# Editing a nanobody against an HD-GYP domain-containing protein

The target was a bacterial HD-GYP domain-containing protein.

Target sequence: MEVERTLFRKYVVHSLNDLKSRCNYLFSHCLNVSNITVSIGKRLDNGQVELNALELAGILHDIGKTRICSEILNKTGELTSDEWQTIKRHPEIGYVMLVNIEGMSKIAEGILFHHEQYDGSGYPLGLKGGQIPLFSRIIAVADAYDAMTANRPYRKKMTSKAAIEELIRCSGRQFDPEIVKVFLQAYNNHEIMYTM

Starting nanobody, numbered sequentially along the chain: QVQLVETGGGLVQPGGSLRLSCAASGFNFEISSIGWARQVPGKGLEWVSYINYRGNTSYQDSVKGRFTISRDNAKSTVYLQMNSLKPEDTAVYYCATERYYAYYGYPEYSWGQGTQVTVSS

The two are predicted to dock like this:
Amino acid sequence: MEVERTLFRKYVVHSLNDLKSRCNYLFSHCLNVSNITVSIGKRLDNGQVELNALELAGILHDIGKTRICSEILNKTGELTSDEWQTIKRHPEIGYVMLVNIEGMSKIAEGILFHHEQYDGSGYPLGLKGGQIPLFSRIIAVADAYDAMTANRPYRKKMTSKAAIEELIRCSGRQFDPEIVKVFLQAYNNHEIMYTM
Amino acid sequence: QVQLVETGGGLVQPGGSLRLSCAASGFNFEISSIGWARQVPGKGLEWVSYINYRGNTSYQDSVKGRFTISRDNAKSTVYLQMNSLKPEDTAVYYCATERYYAYYGYPEYSWGQGTQVTVSS
Repeated sequence: MEVERTLFRKYVVHSLNDLKSRCNYLFSHCLNVSNITVSIGKRLDNGQVELNALELAGILHDIGKTRICSEILNKTGELTSDEWQTIKRHPEIGYVMLVNIEGMSKIAEGILFHHEQYDGSGYPLGLKGGQIPLFSRIIAVADAYDAMTANRPYRKKMTSKAAIEELIRCSGRQFDPEIVKVFLQAYNNHEIMYTM
Repeated sequence: QVQLVETGGGLVQPGGSLRLSCAASGFNFEISSIGWARQVPGKGLEWVSYINYRGNTSYQDSVKGRFTISRDNAKSTVYLQMNSLKPEDTAVYYCATERYYAYYGYPEYSWGQGTQVTVSS
């Protein structure tokens, strides 16, 4: 257990440093998503163990991108069909990277499905509603909000107001309505924290 | 160059039907998700229906059972069959497609110019 935790910490640190070196905005993104997911989780009355797992799932949700070639990952123009299919594998790659580490199966599952959409229109499996793990439903909202509001190369950021309007508009379709409701409560109480 | 051209709008009585078409060009239609949104007078833009690249569909609650979205990949066209139309369906209807980039965390959309649907006695 102590040896496994030490090896796990080295693996996580190495993987995050690799992500940072490949694509700096993804490192900041993962930290922001983690903070937002924890803020949501606190309002869902989850235990501390659940919050620690949720924090890790947020940090690690894009870890599979460390296995995508840099030319695709850093491309500035619109992706070809094949390149987009390659990018879409990152939840499955992240799952494989983590699933056999003791204690990580729930985190790995949360990462696997974080691009599923509440109405069944997502990937990789097209899961619908409650079939989507809770961690995945939380990450989806946090991920979208950060993507809309954070500085990213080659994309205009949205105001927080515009991003919130988009989350509400997509509630019940792309996003779990309960998670959107909880996010809005956290936001309105100034609980959504940014690190960058 | 991405182009989305909506056709099939018009004036119709309550209870009537219309079929909207969205002809798409300038992108890989077969891997794209495409939807219909509408601008209702006095309200913001709202999604109506969505069809992903696998053919899975979703609908706004107010149109379920009345509207049907479909796609024809051979013609690069998406359709919205609108039955049992109500005055509250009066809007400008826009076709939209998702655009994909490596820095993608939330989809960017390309929009058509829209087609007017008016449901009035």

None of these binders was made or assayed, so every structure and binding effect is a prediction.

## Y100F

The first candidate edited the binder's Y100, in CDR3, which rested against target W84 and shared a backbone hydrogen bond with target L79. Y100F was predicted to underperform the starting sequence, which remained the working design.

The variant had no reliable pose. Phenylalanine lacks only tyrosine's hydroxyl, which had no identified partner, so the contacts did not explain the loss.

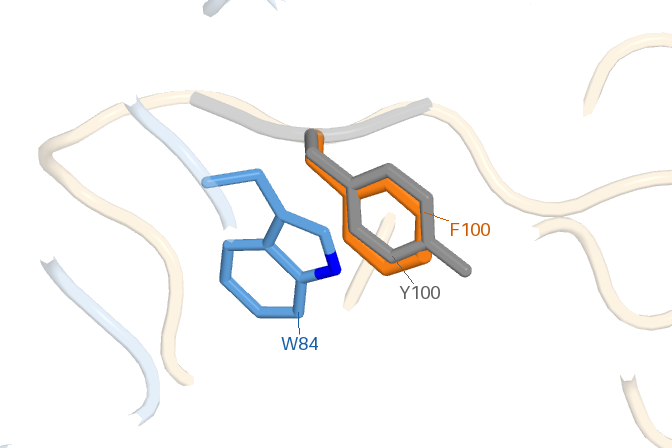
Y100F near target W84, with the old side chain in gray, the new one in orange and target residues in blue. Throughout, dashed lines are the polar contacts of just the one model drawn; the text counts only contacts that most of the models share.

## Y50H

In CDR2, the binder's Y50 lay against target S121. The Y50H variant showed reduced predicted binding and was dropped.

Its placement on the target was uncertain. Histidine's smaller, more polar ring may have covered this loop less well.

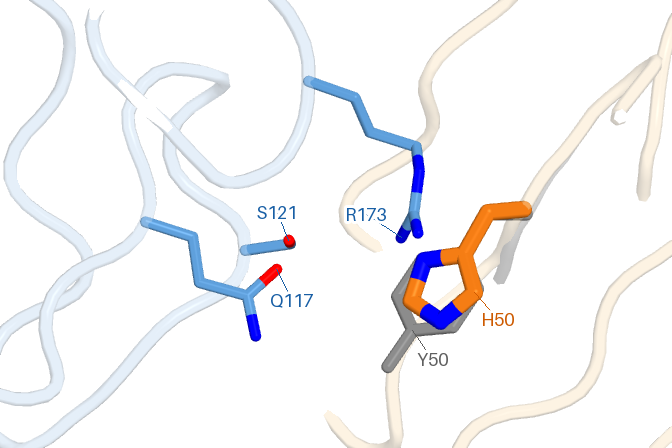
Y50H with target Q117, S121 and R173.

## Y53H/Y100F

This candidate paired Y100F, beside target W84, with an edit to CDR2's Y53, which packed against target K88 and hydrogen-bonded to it. The pair rendered the binder less potent in the prediction and was set aside.

Again no dependable pose emerged. Y100F had already cost predicted binding alone, so the histidine's effect was unclear.

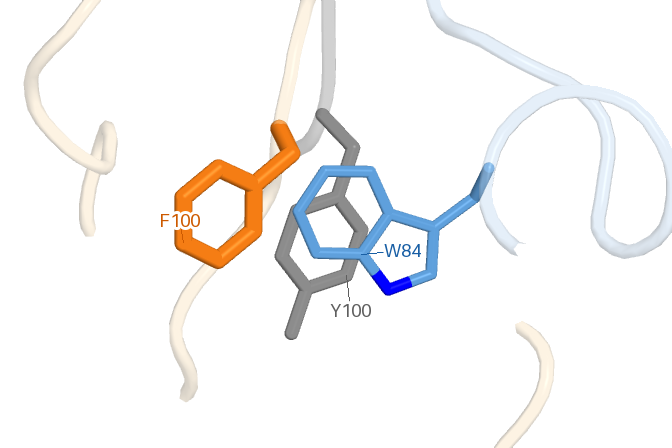
The Y100F edit of this pair, with target W84.

## Y104E

The binder's Y104, in CDR3, only grazed target R152. Y104E was predicted to outperform the working design by a wide margin, and it took over that role.

The glutamate formed a salt bridge with target K65, hydrogen-bonded to target H115, and packed against H115 and W84. Binder Y103 also shifted its packing from target Y154 to H29. An underused ring had become an acid with complementary partners, which probably outweighed the like charge of target D62 nearby.

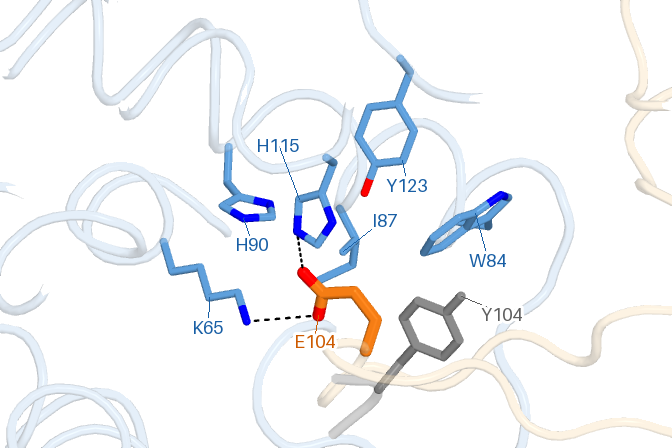
Y104E with target K65, W84, I87, H90, H115 and Y123.

## I34M/Y101G/Y103F/E104Y

The binder's I34, in CDR1, had no lasting target contact. In CDR3, Y101 lay on target G77, E78 and Y154, Y103 touched Y25, H29, R152 and Y154, and E104 paired with K65. The variant showed sharply reduced predicted binding and was discarded.

No pose could be trusted. Undoing Y104E was a likely contributor, though losing Y101's ring or Y103's hydroxyl could also have mattered.

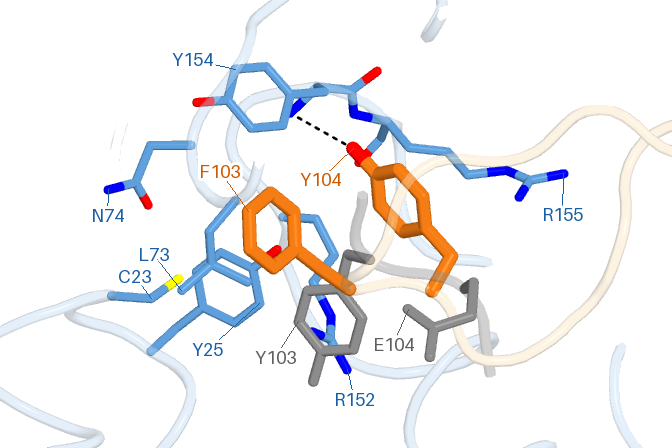
Y103F and E104Y amid target residues including Y25, L73, R152, Y154 and R155.

## Y100R

The binder's Y100 still sat against target W84, its backbone bonded to target L79. Y100R rendered the binder less potent in the model, so tyrosine stayed.

Arginine kept those contacts and added a backbone hydrogen bond to target E78. Elsewhere, binder N28 and N52 lost their hydrogen bonds to target S81 and S121. A small shift across the interface may have cost more than the edit gained locally.

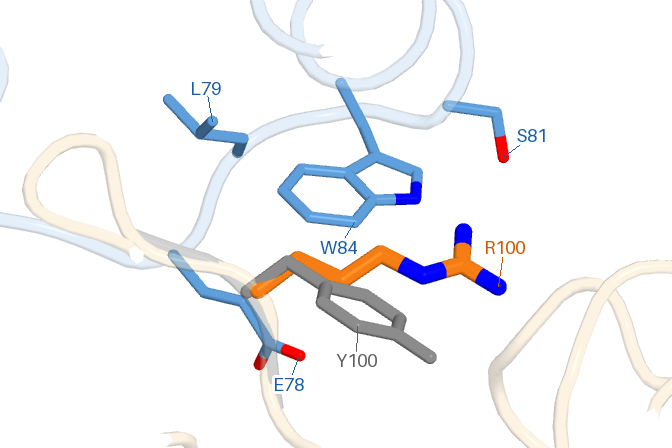
Y100R with target E78, L79, S81 and W84.

## Y50I/R54L/E104L/P107I

In CDR2, Y50 packed against target S121 and R173, and R54 bonded to the backbone of target G122. In CDR3, E104 engaged target K65 and H115, while P107 brushed Q174. The variant's predicted binding fell far short of the working design's, and it was dropped.

It had no well-defined pose. Leucine cannot make the side-chain polar bonds of R54 or E104, a plausible cost, though no edit was isolated.

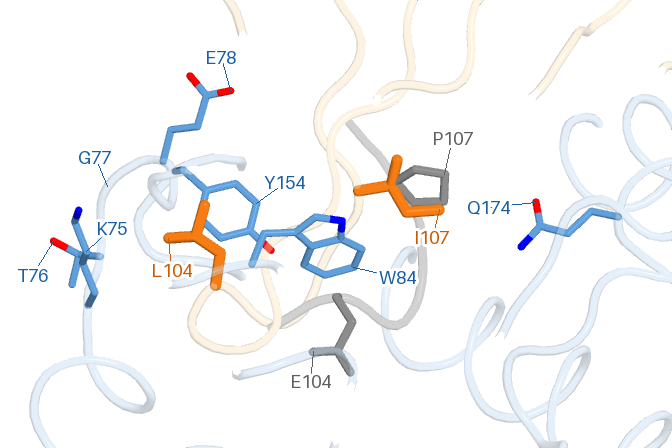
E104L and P107I laid onto the earlier design's pose, with target residues including E78, W84, Y154 and Q174.

## Y53F/S58N/E104S/E108D

The binder's Y53 and S58, in CDR2, hydrogen-bonded to target K88 and D119, respectively. In CDR3, E104 and E108 formed salt bridges with target K65 and R155. The variant showed much weaker predicted binding and was not kept.

Its pose was unresolved. Even conservative edits can remove a hydroxyl or shorten a charge's reach, and serine also erased the charge at 104. Any of these could have contributed.

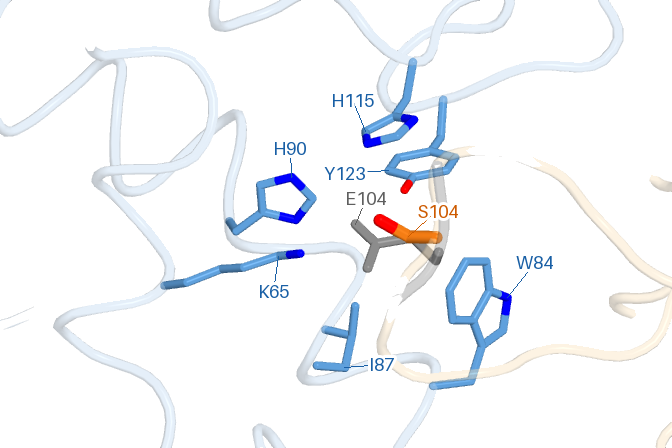
E104S with target K65, W84, I87, H90, H115 and Y123.

## Y103E

The binder's Y103 packed against target Y25, H29 and R152, hydrogen-bonding to H29 and, through its backbone, to Y154. Y103E was predicted to render the binder less potent, leaving the working design unchanged.

The glutamate made a salt bridge with target R152 but gave up H29. Binder Y50 lost its packing on target R173, and binder Y101 and E108 lost theirs on Y154. In this setting, the charge pair apparently did not repay those losses.

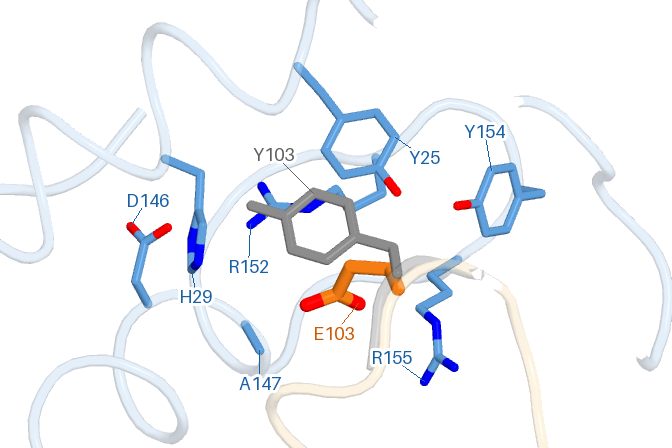
Y103E with target residues including Y25, H29, R152, Y154 and R155.

## I31L/N52T/Y101N/Y103A

CDR1's I31 touched target S81, and CDR2's N52 bonded to the backbone of target S121. The CDR3 rings of Y101 and Y103 lay on the target around E78 and R152, respectively. This candidate was predicted to underperform the working design badly and was discarded.

The model could not place it with confidence. Removing both rings probably sacrificed packing, but the other edits could have shared the blame.

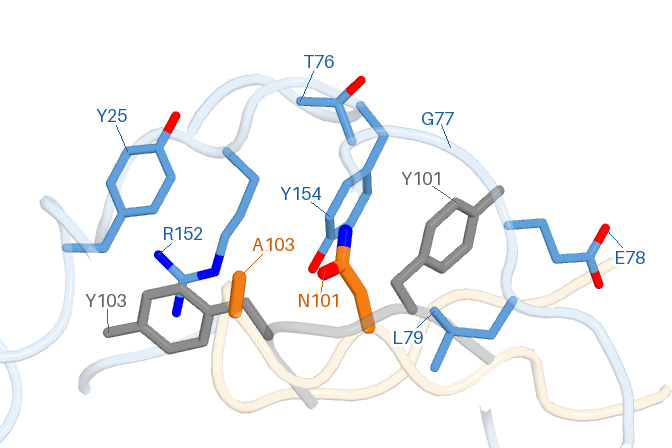
Y103A and Y101N laid onto the earlier design's pose, with target residues including Y25, G77, E78, R152 and Y154.

## Y53K/E98Y/R99N/Y100L

The binder's Y53 bonded to target K88. In CDR3, E98 skimmed target Q117, R99 formed a salt bridge with E78, and Y100 rested on W84. The variant showed greatly reduced predicted binding and went no further.

No credible pose was found. Lysine at 53 may have repelled target K88, and asparagine at 99 could not preserve a salt bridge.

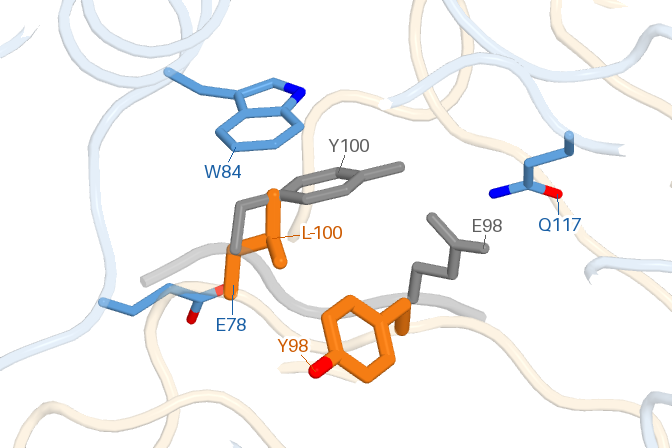
Y100L and E98Y laid onto the earlier design's pose, with target E78, W84 and Q117.

## N56T/Y100R/Y103E/Y109R

CDR2's N56 bonded to the backbone of target G120. In CDR3, Y100 touched target L79 and W84, Y103 lay among Y25, H29 and R152, and Y109 barely reached R173. Together, the edits rendered the binder more potent in the prediction, and this became the working design.

Binder T56 packed against target S121, and R100 kept the tyrosine's contacts. E103 now bridged target R152 and R155 and hydrogen-bonded to Y154. R109 paired with target E166, despite lying near the like-charged R173, which gained a salt bridge with binder E98. Binder I31 and Y53 also settled against target W84.

Y100R and Y103E had each lowered predicted binding alone, so their effects depended on context. The wider network of charge pairs may explain the gain, but no single edit could be credited.

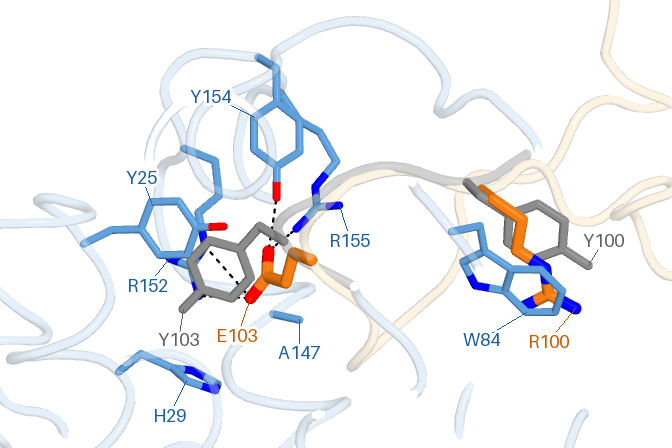
Y103E and Y100R with target residues including Y25, W84, R152, Y154 and R155.

## I31T/Y53M/R54N/G105S

The binder's I31 touched target S81 and W84, Y53 engaged W84 and K88, and R54 bonded to the backbone of G122. CDR3's G105 lightly contacted target H115, D143, A144, A147 and Q174. Predicted binding fell far below the working design's, and the edits were dropped.

Binder S105 gained a hydrogen bond to target D143. However, T31 lost target W84, M53 only grazed it and lost K88, and N54 had no steady partner. These losses probably outweighed the new bond, though serine itself might also have hurt.

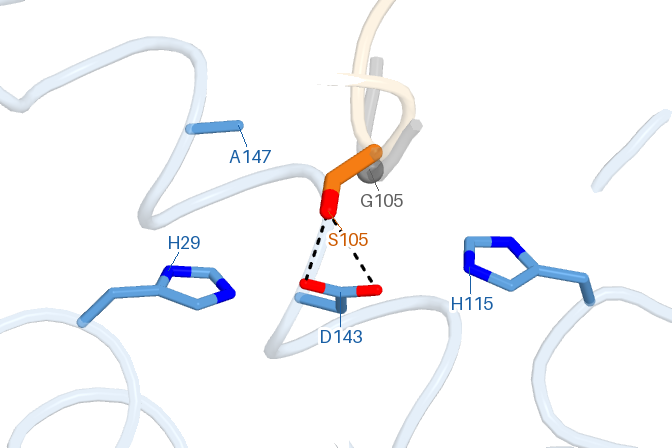
G105S with target H29, H115, D143 and A147.

## E98L/G105P

The binder's E98 formed a salt bridge with target R173, while G105 sat close to target D143 and A147. The variant showed a large drop in predicted binding and was set aside.

It had no convincing pose. Leucine removed the charge, and proline restricts the backbone where glycine allows unusual turns. Either could have been responsible.

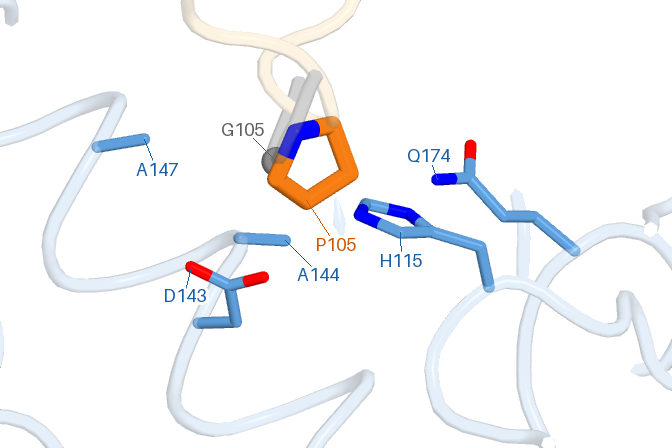
G105P with target H115, D143, A144, A147 and Q174.

## I34M/E108R

The binder's I34 still had no steady target contact, and E108 now only brushed target R155. The pair was predicted to render the binder more potent, and both edits were kept.

Binder M34 made no lasting target contact, and R108 sat near the like-charged target R155, so the edited residues' contacts did not explain the gain. Elsewhere, binder Y101 picked up target T76 and E104 regained packing on W84, while E103 left Y25. The benefit may have come indirectly, through loop shape.

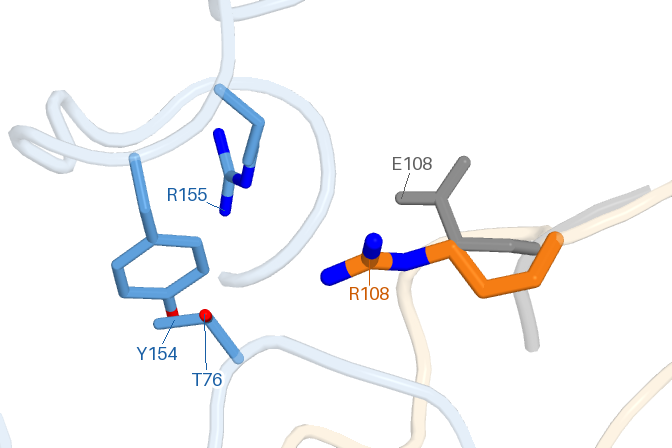
E108R with target T76, Y154 and R155.

## The final design and what the target favored

The best design carried I34M/N56T/Y100R/Y103E/Y104E/E108R/Y109R. It had a confidently modelled interface and was predicted to bind far better than the starting nanobody.

Final sequence: QVQLVETGGGLVQPGGSLRLSCAASGFNFEISSMGWARQVPGKGLEWVSYINYRGTTSYQDSVKGRFTISRDNAKSTVYLQMNSLKPEDTAVYYCATERRYAEEGYPRRSWGQGTQVTVSS

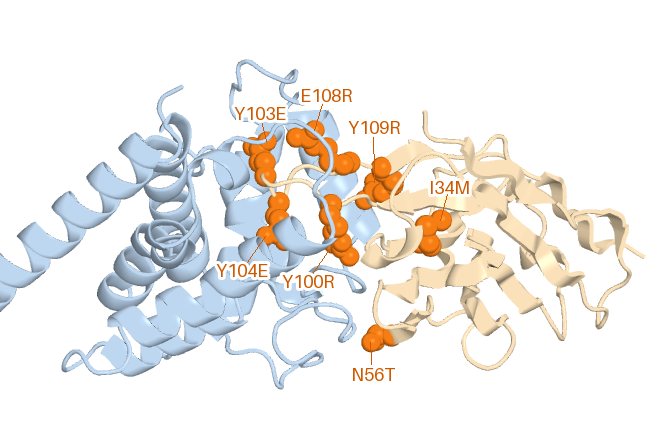
The final complex, with the target in pale blue, the binder in pale orange and side chains that differ from the start as orange spheres.

The predictions most clearly favored glutamate at binder position 104, the only edit to help on its own. It ended against target W84, H115 and Y123, hydrogen-bonded to Y123, although its earlier salt bridge with K65 did not persist. Every variant that replaced it was predicted to bind far worse, always with other edits present.

Other charges were favored in combination: binder E103 facing target R152 and R155, and binder R109 facing target E166. Around target W84, the best model placed binder I31, Y53 and R100, with Y53 also bonded to K88 and the backbone of R100 to L79. Binder Y101 covered target T76 to E78, while Y106 and P107 packed against M148 and M158. In CDR2, the predictions favored tyrosine over histidine at 50, with polar N52, R54 and S58 bonding to the target's D119 to G122 loop.

The predictions disfavored Y100F, and Y100R or Y103E in isolation. They also disfavored combinations that stripped the rings at 53 or 101, removed polar partners, or replaced glycine at 105. A new salt bridge or hydrogen bond was not enough to improve predicted binding when contacts elsewhere gave way.